Scientist: The surface this binder covers is a stretch of strands and neighboring loops, with aromatic, polar and charged side chains. It belongs to an Immunity protein 35 domain-containing protein from Mycolicibacter.

The target's sequence is: MSHASAVRGAPIDPELDTVLAEHGWILVDREGWSDTYDWPPSESDTTGDVTYLIITQPVPPLRTCPYRLCLVDGERLLYSTSDALVADLDAIEAYRFQRDKANREPPLNVFVHAALR

The starting minibinder, of 93 residues, is: GKVYLLVRATEEQLKKAIEELKKLGLDKGIKIQAFKNVNMYLIDLSGIPGLDKEIKPEIVQAFIDHVPEVIINPREAFDIAKKLKKSDKIYAQ

Structure prediction before any mutation:
Amino acid sequence: MSHASAVRGAPIDPELDTVLAEHGWILVDREGWSDTYDWPPSESDTTGDVTYLIITQPVPPLRTCPYRLCLVDGERLLYSTSDALVADLDAIEAYRFQRDKANREPPLNVFVHAALR
Amino acid sequence: GKVYLLVRATEEQLKKAIEELKKLGLDKGIKIQAFKNVNMYLIDLSGIPGLDKEIKPEIVQAFIDHVPEVIINPREAFDIAKKLKKSDKIYAQ
């Protein structure tokens, strides 16, 4: 009951929350089942969108990865542990969306493929 | 705000989850958009009376008990759904 109806003051992952803040990620939402962080340096010149990370409370028996990294105009990278995410963090932070040719669209089915596994 | 779930499910699994919501009196006002080519459904809960920003655990549990995947973050769910709509023009209602 309490985890579903209250605005949470505490991070879902306090250790990762500290690492993200030290790197310059911005907490943009801490409600309900998840914390959401934006990575402003990734902002796309084309869309204005940013890479963002969702950390979801583990709700048993969820069959999803709680660390959900959504690259700007790109793929989702799903992690089961914070350690796996942190291992990729430098690459995640360096990622920038590049539209190689005018009028190319981002891959439309990448997120769907990850969600269907 | 917006109150969405995105679920991966067969039609049968989705029906069972909705029947659980019906038992709880929470099925009225639900809108469902199907993405049949990928067995995904966007569940719009915004019409349920008395629902606040946060999805009630009973609703989440009804889906978790019957479907293999639930995306509970509304931003993620909506972003995925937008991309699915762009790839499937037939889906427009």
């Amino acid at each position: 009951m309490s985890h579903a109806s209250a605005v949470r003051g505490a991070p879902i992952d306090p250790e990762l929350d500290t690492v993200l803040a030290e790197h310059g990620w911005i907490l943009v939402d801490r409600e309900g089942w998840s914390d959401t962080y934006d990575w402003p340096p990734s902002e796309s010149d084309t869309t204005g969108d940013v890479t963002y990370l969702i950390i979801t409370q583990p709700v048993p028996p969820l069959r999803t990865c709680p660390y959900r990294l959504c690259l700007v105009d790109g793929e989702r990278l799903l992690y089961s542990t914070s350690d796996a995410l942190v291992a990729d963090l430098d690459a995640i932070e360096a990622y920038r969306f590049q539209r190689d040719k005018a009028n190319r669209e981002p891959p439309l089915n990448v997120f769907v493929h990850a969600a269907l596994r | 705000g917006k109150v969405y779930l995105l679920v991966r499910a067969t039609e049968e699994q989705l029906k069972k989850a909705i029947e659980e919501l019906k038992k709880l009196g929470l099925d009225k006002g639900i809108k469902i958009q199907a993405f049949k080519n990928v067995n995904m459904y966007l569940i719009d809960l915004s019409g349920i009376p008395g629902l606040d920003k946060e999805i009630k655990p009973e609703i989440v549990q009804a889906f978790i008990d019957h479907v293999p995947e639930v995306i509970i973050n509304p931003r993620e769910a909506f972003d995925i759904a937008k991309k699915l709509k762009k790839s499937d023009k037939i889906y427009a209602q």

Colleague: All the structures and binding effects we discuss are computed, with no measurement behind them. Each mutant is made by editing the running best, initially the starting binder.

Scientist: Assume Glu54Phe and Asn73Gln are introduced. Is binding predicted to drop?

Colleague: Yes, it is predicted to drop. The binder's loop residue Asn73 hydrogen-bonds to target Ser34 and Thr36, whereas the longer glutamine bonds to target Arg68. Binder Phe54 adds contact with target Glu31, but the binder shifts and loses a backbone hydrogen bond to target Trp33. The lost bonds may explain the drop, and neither edit is kept.

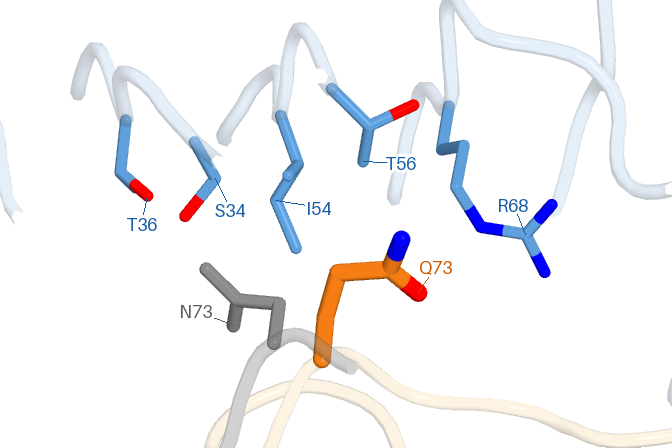
Asn73Gln near target Ser34, Thr36 and Arg68, with the old side chain gray, the new one orange and target residues blue. In every panel, a dashed line is a polar contact in that particular model; the text goes by what most predictions agree on, which may be fewer bonds.

Scientist: Suppose someone swaps in Lys53Glu, Lys83Tyr and Ser87Val. Would that be an upgrade?

Colleague: No, the prediction is more of a wash, so the starting binder stays. In the binder's third helix, Tyr83 rests against target Pro106 and Val87 grazes target Leu108. The replaced lysines only brush target Glu31 and Gly74, so little seems to be traded either way.

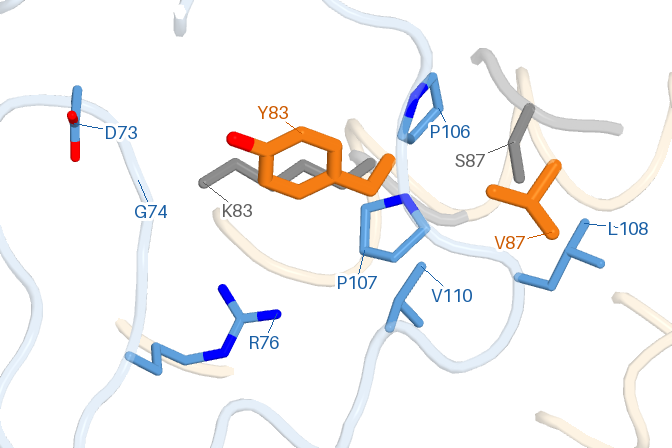
Lys83Tyr and Ser87Val near target Gly74, Pro106 and Leu108.

Scientist: Imagine a version differing from the running best only by Arg8Phe and Asn73Asp. How would its affinity compare?

Colleague: Its predicted affinity is far lower. Binder Phe8 gains contact with target Phe111, but the aspartate bonds only to target Ser34, losing Thr36, and the binder shifts, shedding contacts with target Trp33 and Val59. Aspartate adds a charge and lacks asparagine's hydrogen-bond donor, which may suit this spot poorly.

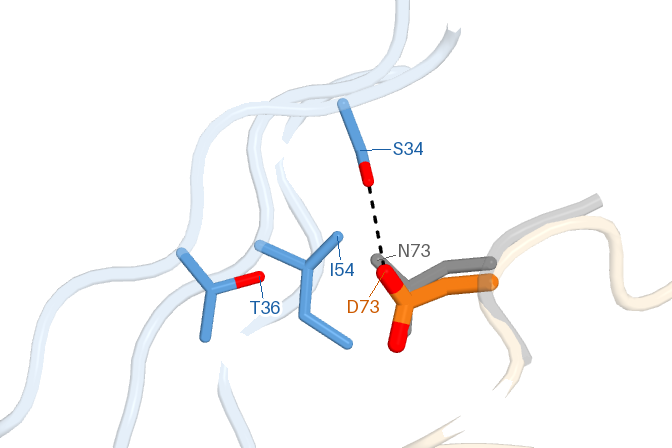
Asn73Asp beside target Ser34, Thr36 and Ile54.

Scientist: Assume Pro57Asp and Ile72Val go in. Is binding predicted to drop?

Colleague: No, it is predicted to rise, and this mutant becomes the running best. In the binder's second helix, Asp57 keeps proline's packing against target Trp33 and adds a hydrogen bond to it. The smaller Val72 still touches that tryptophan but leaves target Thr56. The binder shifts, giving its Lys56 a salt bridge to target Glu31 while its Ile55 loses a backbone bond to the tryptophan. The new polar contacts plausibly help, though neither edit is tested alone.

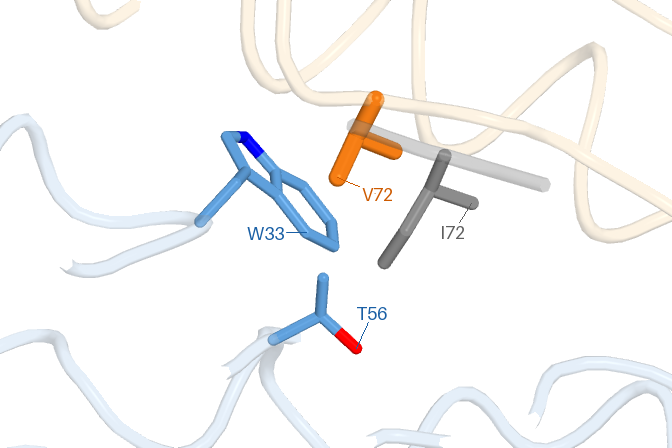
Ile72Val beside target Trp33 and Thr56.

Scientist: Suppose we swap in Asp57Val, Val72Thr and Ile80Val. Is that an upgrade?

Colleague: No, a predicted downgrade. All three positions keep their packing, the first two against target Trp33 and the third against target Arg76. However, valine cannot make aspartate's hydrogen bond, and the binder shifts and loses its salt bridge to target Glu31. Those losses may outweigh a new bridge from binder Glu69 to target Arg68.

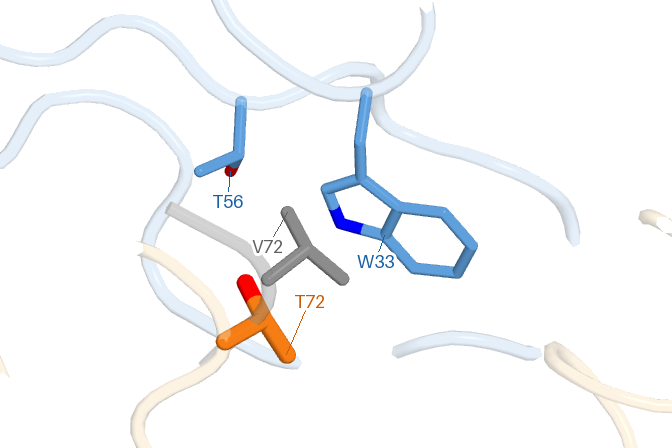
Val72Thr beside target Trp33 and Thr56.

Scientist: Imagine the running best with only Arg75Met and Ile80Thr changed. How would affinity compare?

Colleague: It is predicted to be far lower, with no reliable bound arrangement. In the running best, Arg75 on the third helix forms a salt bridge with target Asp38 and lies against target Tyr52, while binder Ile80 touches target Arg76. Methionine removes the charge and threonine offers less nonpolar surface, so either could contribute.

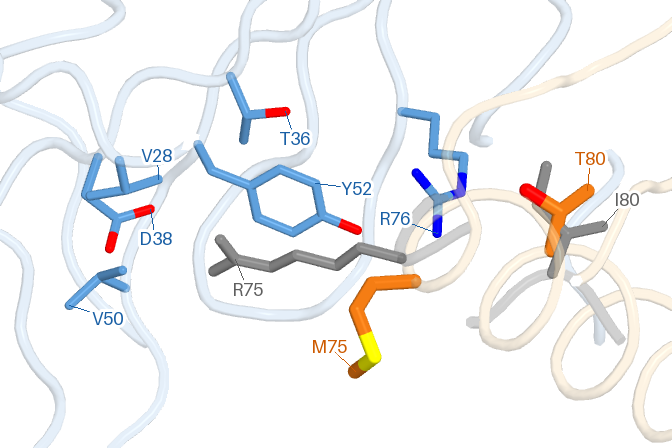
Arg75Met and Ile80Thr, overlaid on the earlier design's pose, near target Asp38, Tyr52 and Arg76.

Scientist: Assume Asp57Gln, Ile64Met and Pro68Gln are introduced. Does predicted binding drop?

Colleague: Yes, it drops. Binder Gln57 touches target Trp33 without aspartate's hydrogen bond. Binder Met64 keeps target Val59 but exchanges Trp33 and Pro61 for Leu62, and binder position 68 loses its faint contact with target Pro61. A looser hold on the tryptophan is one plausible cause.

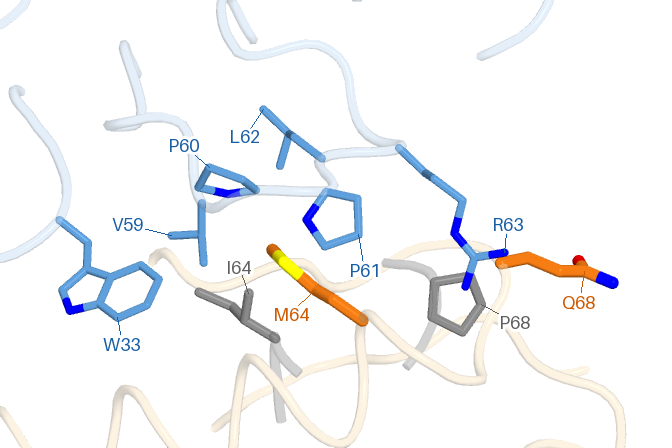
Ile64Met and Pro68Gln near target Trp33, Val59, Pro61 and Leu62.

Scientist: Suppose the edits are Val60Phe and Asn73Ile. Would that improve binding?

Colleague: No, it is a large predicted downgrade, and the binder cannot be placed with any certainty. Isoleucine cannot replace asparagine's hydrogen bonds to target Ser34 and Thr36. Phenylalanine might also crowd target Trp33, where binder Val60 already fits. Both explanations are inferred from the old contacts.

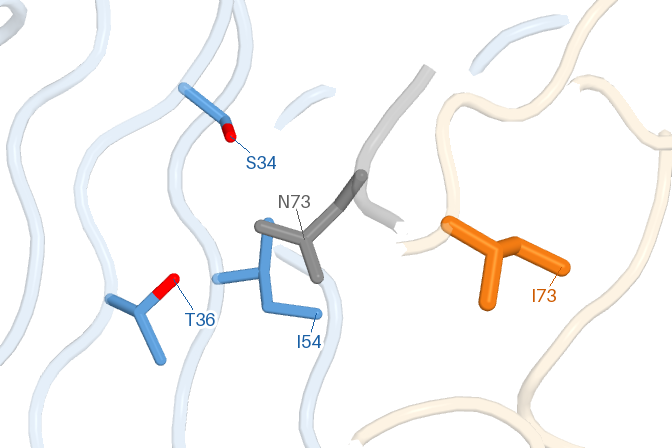
Asn73Ile, overlaid on the earlier design's pose, beside target Ser34, Thr36 and Ile54.

Scientist: Imagine a mutant differing only by Ile64Lys and Arg75His. Where would its affinity stand?

Colleague: Far below the running best in the prediction, with no dependable complex. Lysine puts a charge where binder Ile64 meets the nonpolar patch of target Trp33, Val59 and Pro61. Histidine, shorter than arginine and mostly neutral, probably cannot maintain the salt bridge to target Asp38.

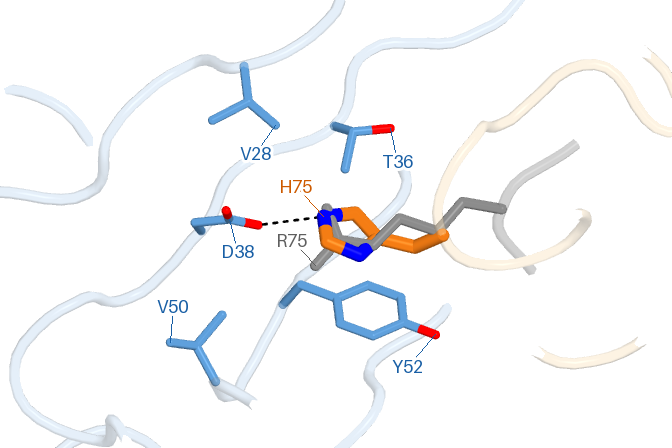
Arg75His near target Asp38 and Tyr52.

Scientist: Assume Glu76Lys and Lys83Met are introduced. Is binding predicted to fall?

Colleague: Yes, steeply, and no clear binding mode emerges. Binder Glu76 lies against target Ile54 and pairs with target Arg68, so a lysine there would likely be repelled. Methionine also cannot supply the hydrogen bond from binder Lys83 to the backbone of target Gly74.

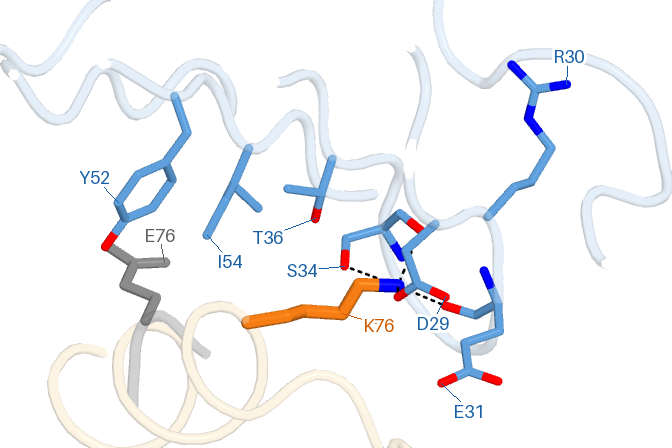
Glu76Lys with target Glu31, Ser34, Thr36, Tyr52 and Ile54.

Scientist: Suppose someone swaps in Val67Leu and Glu76Thr. An upgrade?

Colleague: No, a large predicted downgrade, leaving the binder's placement uncertain. Its loop residue Val67 only skims target Pro61, whereas its Glu76 makes the salt bridge to target Arg68. Short, neutral threonine is the likelier culprit, though leucine could contribute.

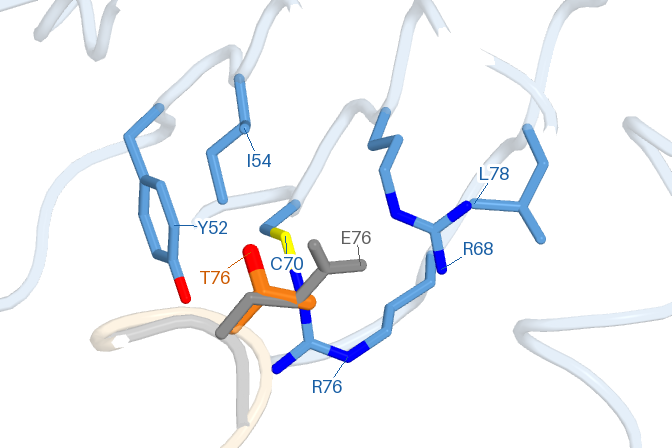
Glu76Thr, overlaid on the earlier design's pose, near target Ile54, Arg68 and Arg76.

Scientist: Imagine Glu76Thr paired with Lys83Glu instead. How would affinity compare with the running best?

Colleague: It is predicted to be far lower, again without a trustworthy complex. Threonine cannot form the salt bridge, and glutamate cannot donate lysine's hydrogen bond to target Gly74. Every mutant replacing binder Glu76 fares badly, suggesting that the acid matters, although each carries another edit.

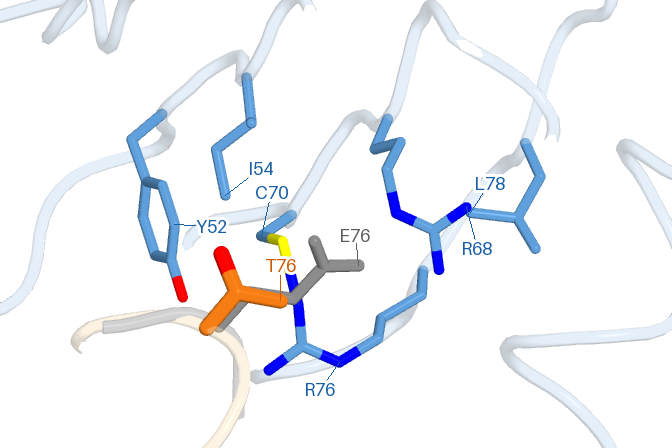
Glu76Thr, placed on the earlier design's pose, among target Ile54, Arg68, Cys70 and Arg76.

Scientist: Assume Asp79Gln and Ile80Glu go in. Is binding predicted to drop?

Colleague: Yes, it is predicted to drop. Binder Glu80 keeps the packing against target Arg76 and adds a salt bridge, but binder Gln79 only grazes target Tyr52, where aspartate makes a hydrogen bond. The new charge pair may not repay that loss plus the cost of stripping water from glutamate.

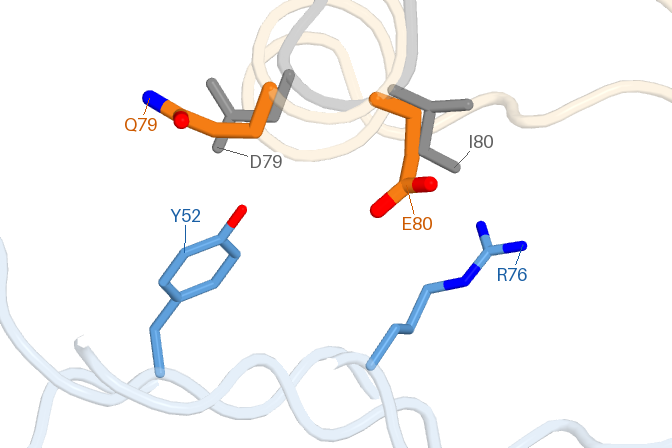
Ile80Glu and Asp79Gln beside target Tyr52 and Arg76.

Scientist: Suppose we swap in Leu21Ile, Ile80Val and Ser87Leu. Would that be an upgrade?

Colleague: Yes, a predicted upgrade, and all three edits join the running best. Binder position 21, in the first helix, has no lasting target contact before or after. Binder Val80 still meets target Arg76, and binder Leu87 loses serine's contact with target Pro106. These contacts do not explain the gain. Leucine favors helices more than serine does, but that is only a possible reason.

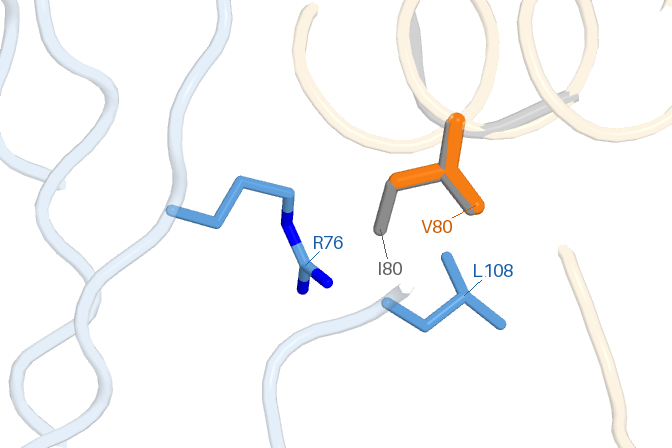
Ile80Val near target Arg76 and Leu108.

Scientist: Imagine a version differing from this running best only by Val60Ile and Gln61Met. How would its affinity compare?

Colleague: Predicted affinity is roughly unchanged, so neither edit is kept. Binder Ile60 meets target Trp33 as valine does, and binder Met61 settles against that residue where glutamine hardly reaches it. Extra nonpolar contact with an already well-covered tryptophan seems to add little.

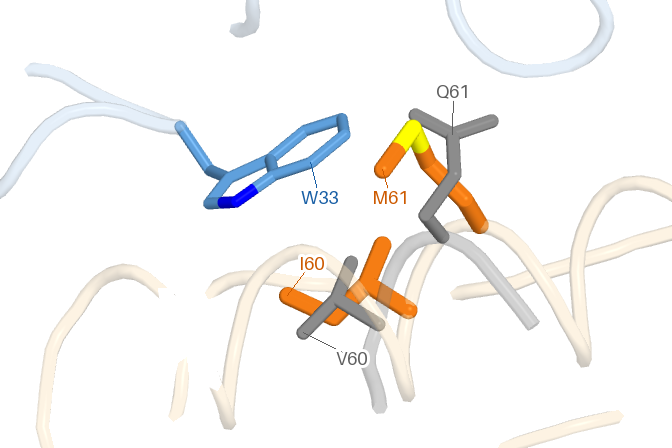
Val60Ile and Gln61Met beside target Trp33.

Scientist: Assume Asn37Leu and Phe78Met are introduced. Is binding predicted to drop?

Colleague: No, it is predicted to rise, and both edits carry forward. Neither binder position, 37 in a loop or 78 in the third helix, touches the target consistently before or after. An effect on the binder's own packing is conceivable, but the contacts leave this gain unexplained.

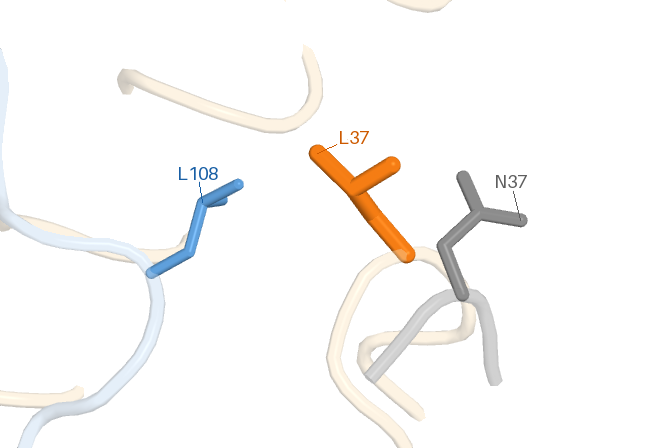
Asn37Leu with target Leu108.

Scientist: Suppose someone swaps in Lys53Glu and Pro68Asn. Is that an upgrade?

Colleague: No, a predicted downgrade, so the running best stands. Binder Glu53 trades lysine's glancing contact with target Glu31 for a salt bridge to the target's Arg8, while binder Asn68 loses proline's light touch on target Pro61. Lys53Glu also appears in an earlier mutant that comes out level, whereas both mutants replacing binder Pro68 fare worse. Perhaps proline's rigidity supports that loop.

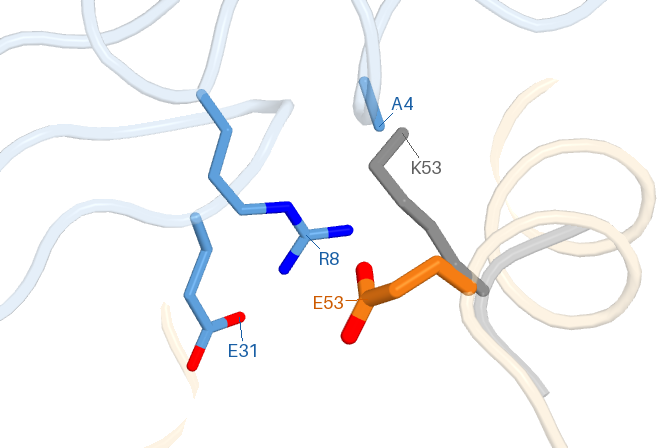
Lys53Glu near target Ala4, Arg8 and Glu31.

Scientist: Which design is best overall?

Colleague: The one carrying Leu21Ile, Asn37Leu, Pro57Asp, Ile72Val, Phe78Met, Ile80Val and Ser87Leu. It is predicted to bind far better than the start, with a confidently modelled interface.

Its sequence is: GKVYLLVRATEEQLKKAIEEIKKLGLDKGIKIQAFKLVNMYLIDLSGIPGLDKEIKDEIVQAFIDHVPEVIVNPREAMDVAKKLKKLDKIYAQ

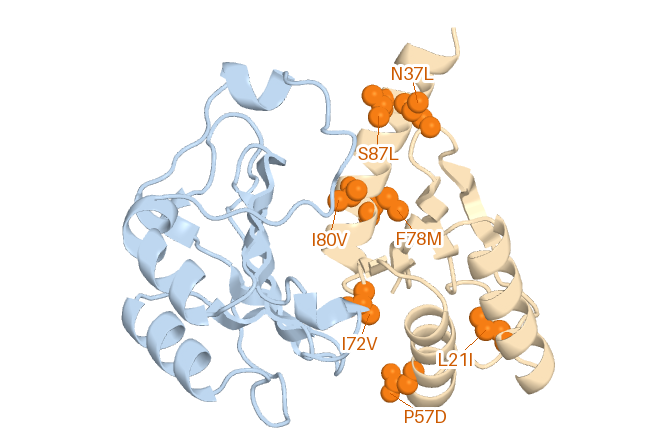
The final complex, with the target pale blue, the binder pale orange and side chains that differ from the start as orange spheres.

Scientist: So what does this target want from a binder?

Colleague: The predictions favor a nonpolar cradle for target Trp33, built from binder Val60, Ile64 and Val72, with Asp57 adding a hydrogen bond. Nearby, binder Lys56 pairs with target Glu31. Elsewhere, binder Met40, Ile71, Val80 and Leu87 cover the target's Leu108, Val110 and Phe111.

Across the target's strands, they favor closely matched polar side chains: asparagine at binder position 73 for target Ser34 and Thr36, arginine at 75 for target Asp38, glutamate at 76 for target Arg68 and Arg76, and aspartate at 79 for target Tyr52.

They argue against replacing those polar residues, putting a charge at binder position 64 or a bulky ring at 60, and removing binder Pro68. Because the edits come in groups, each preference is an inference, but the predictions favor preserving this polar network over trading parts of it for new contacts.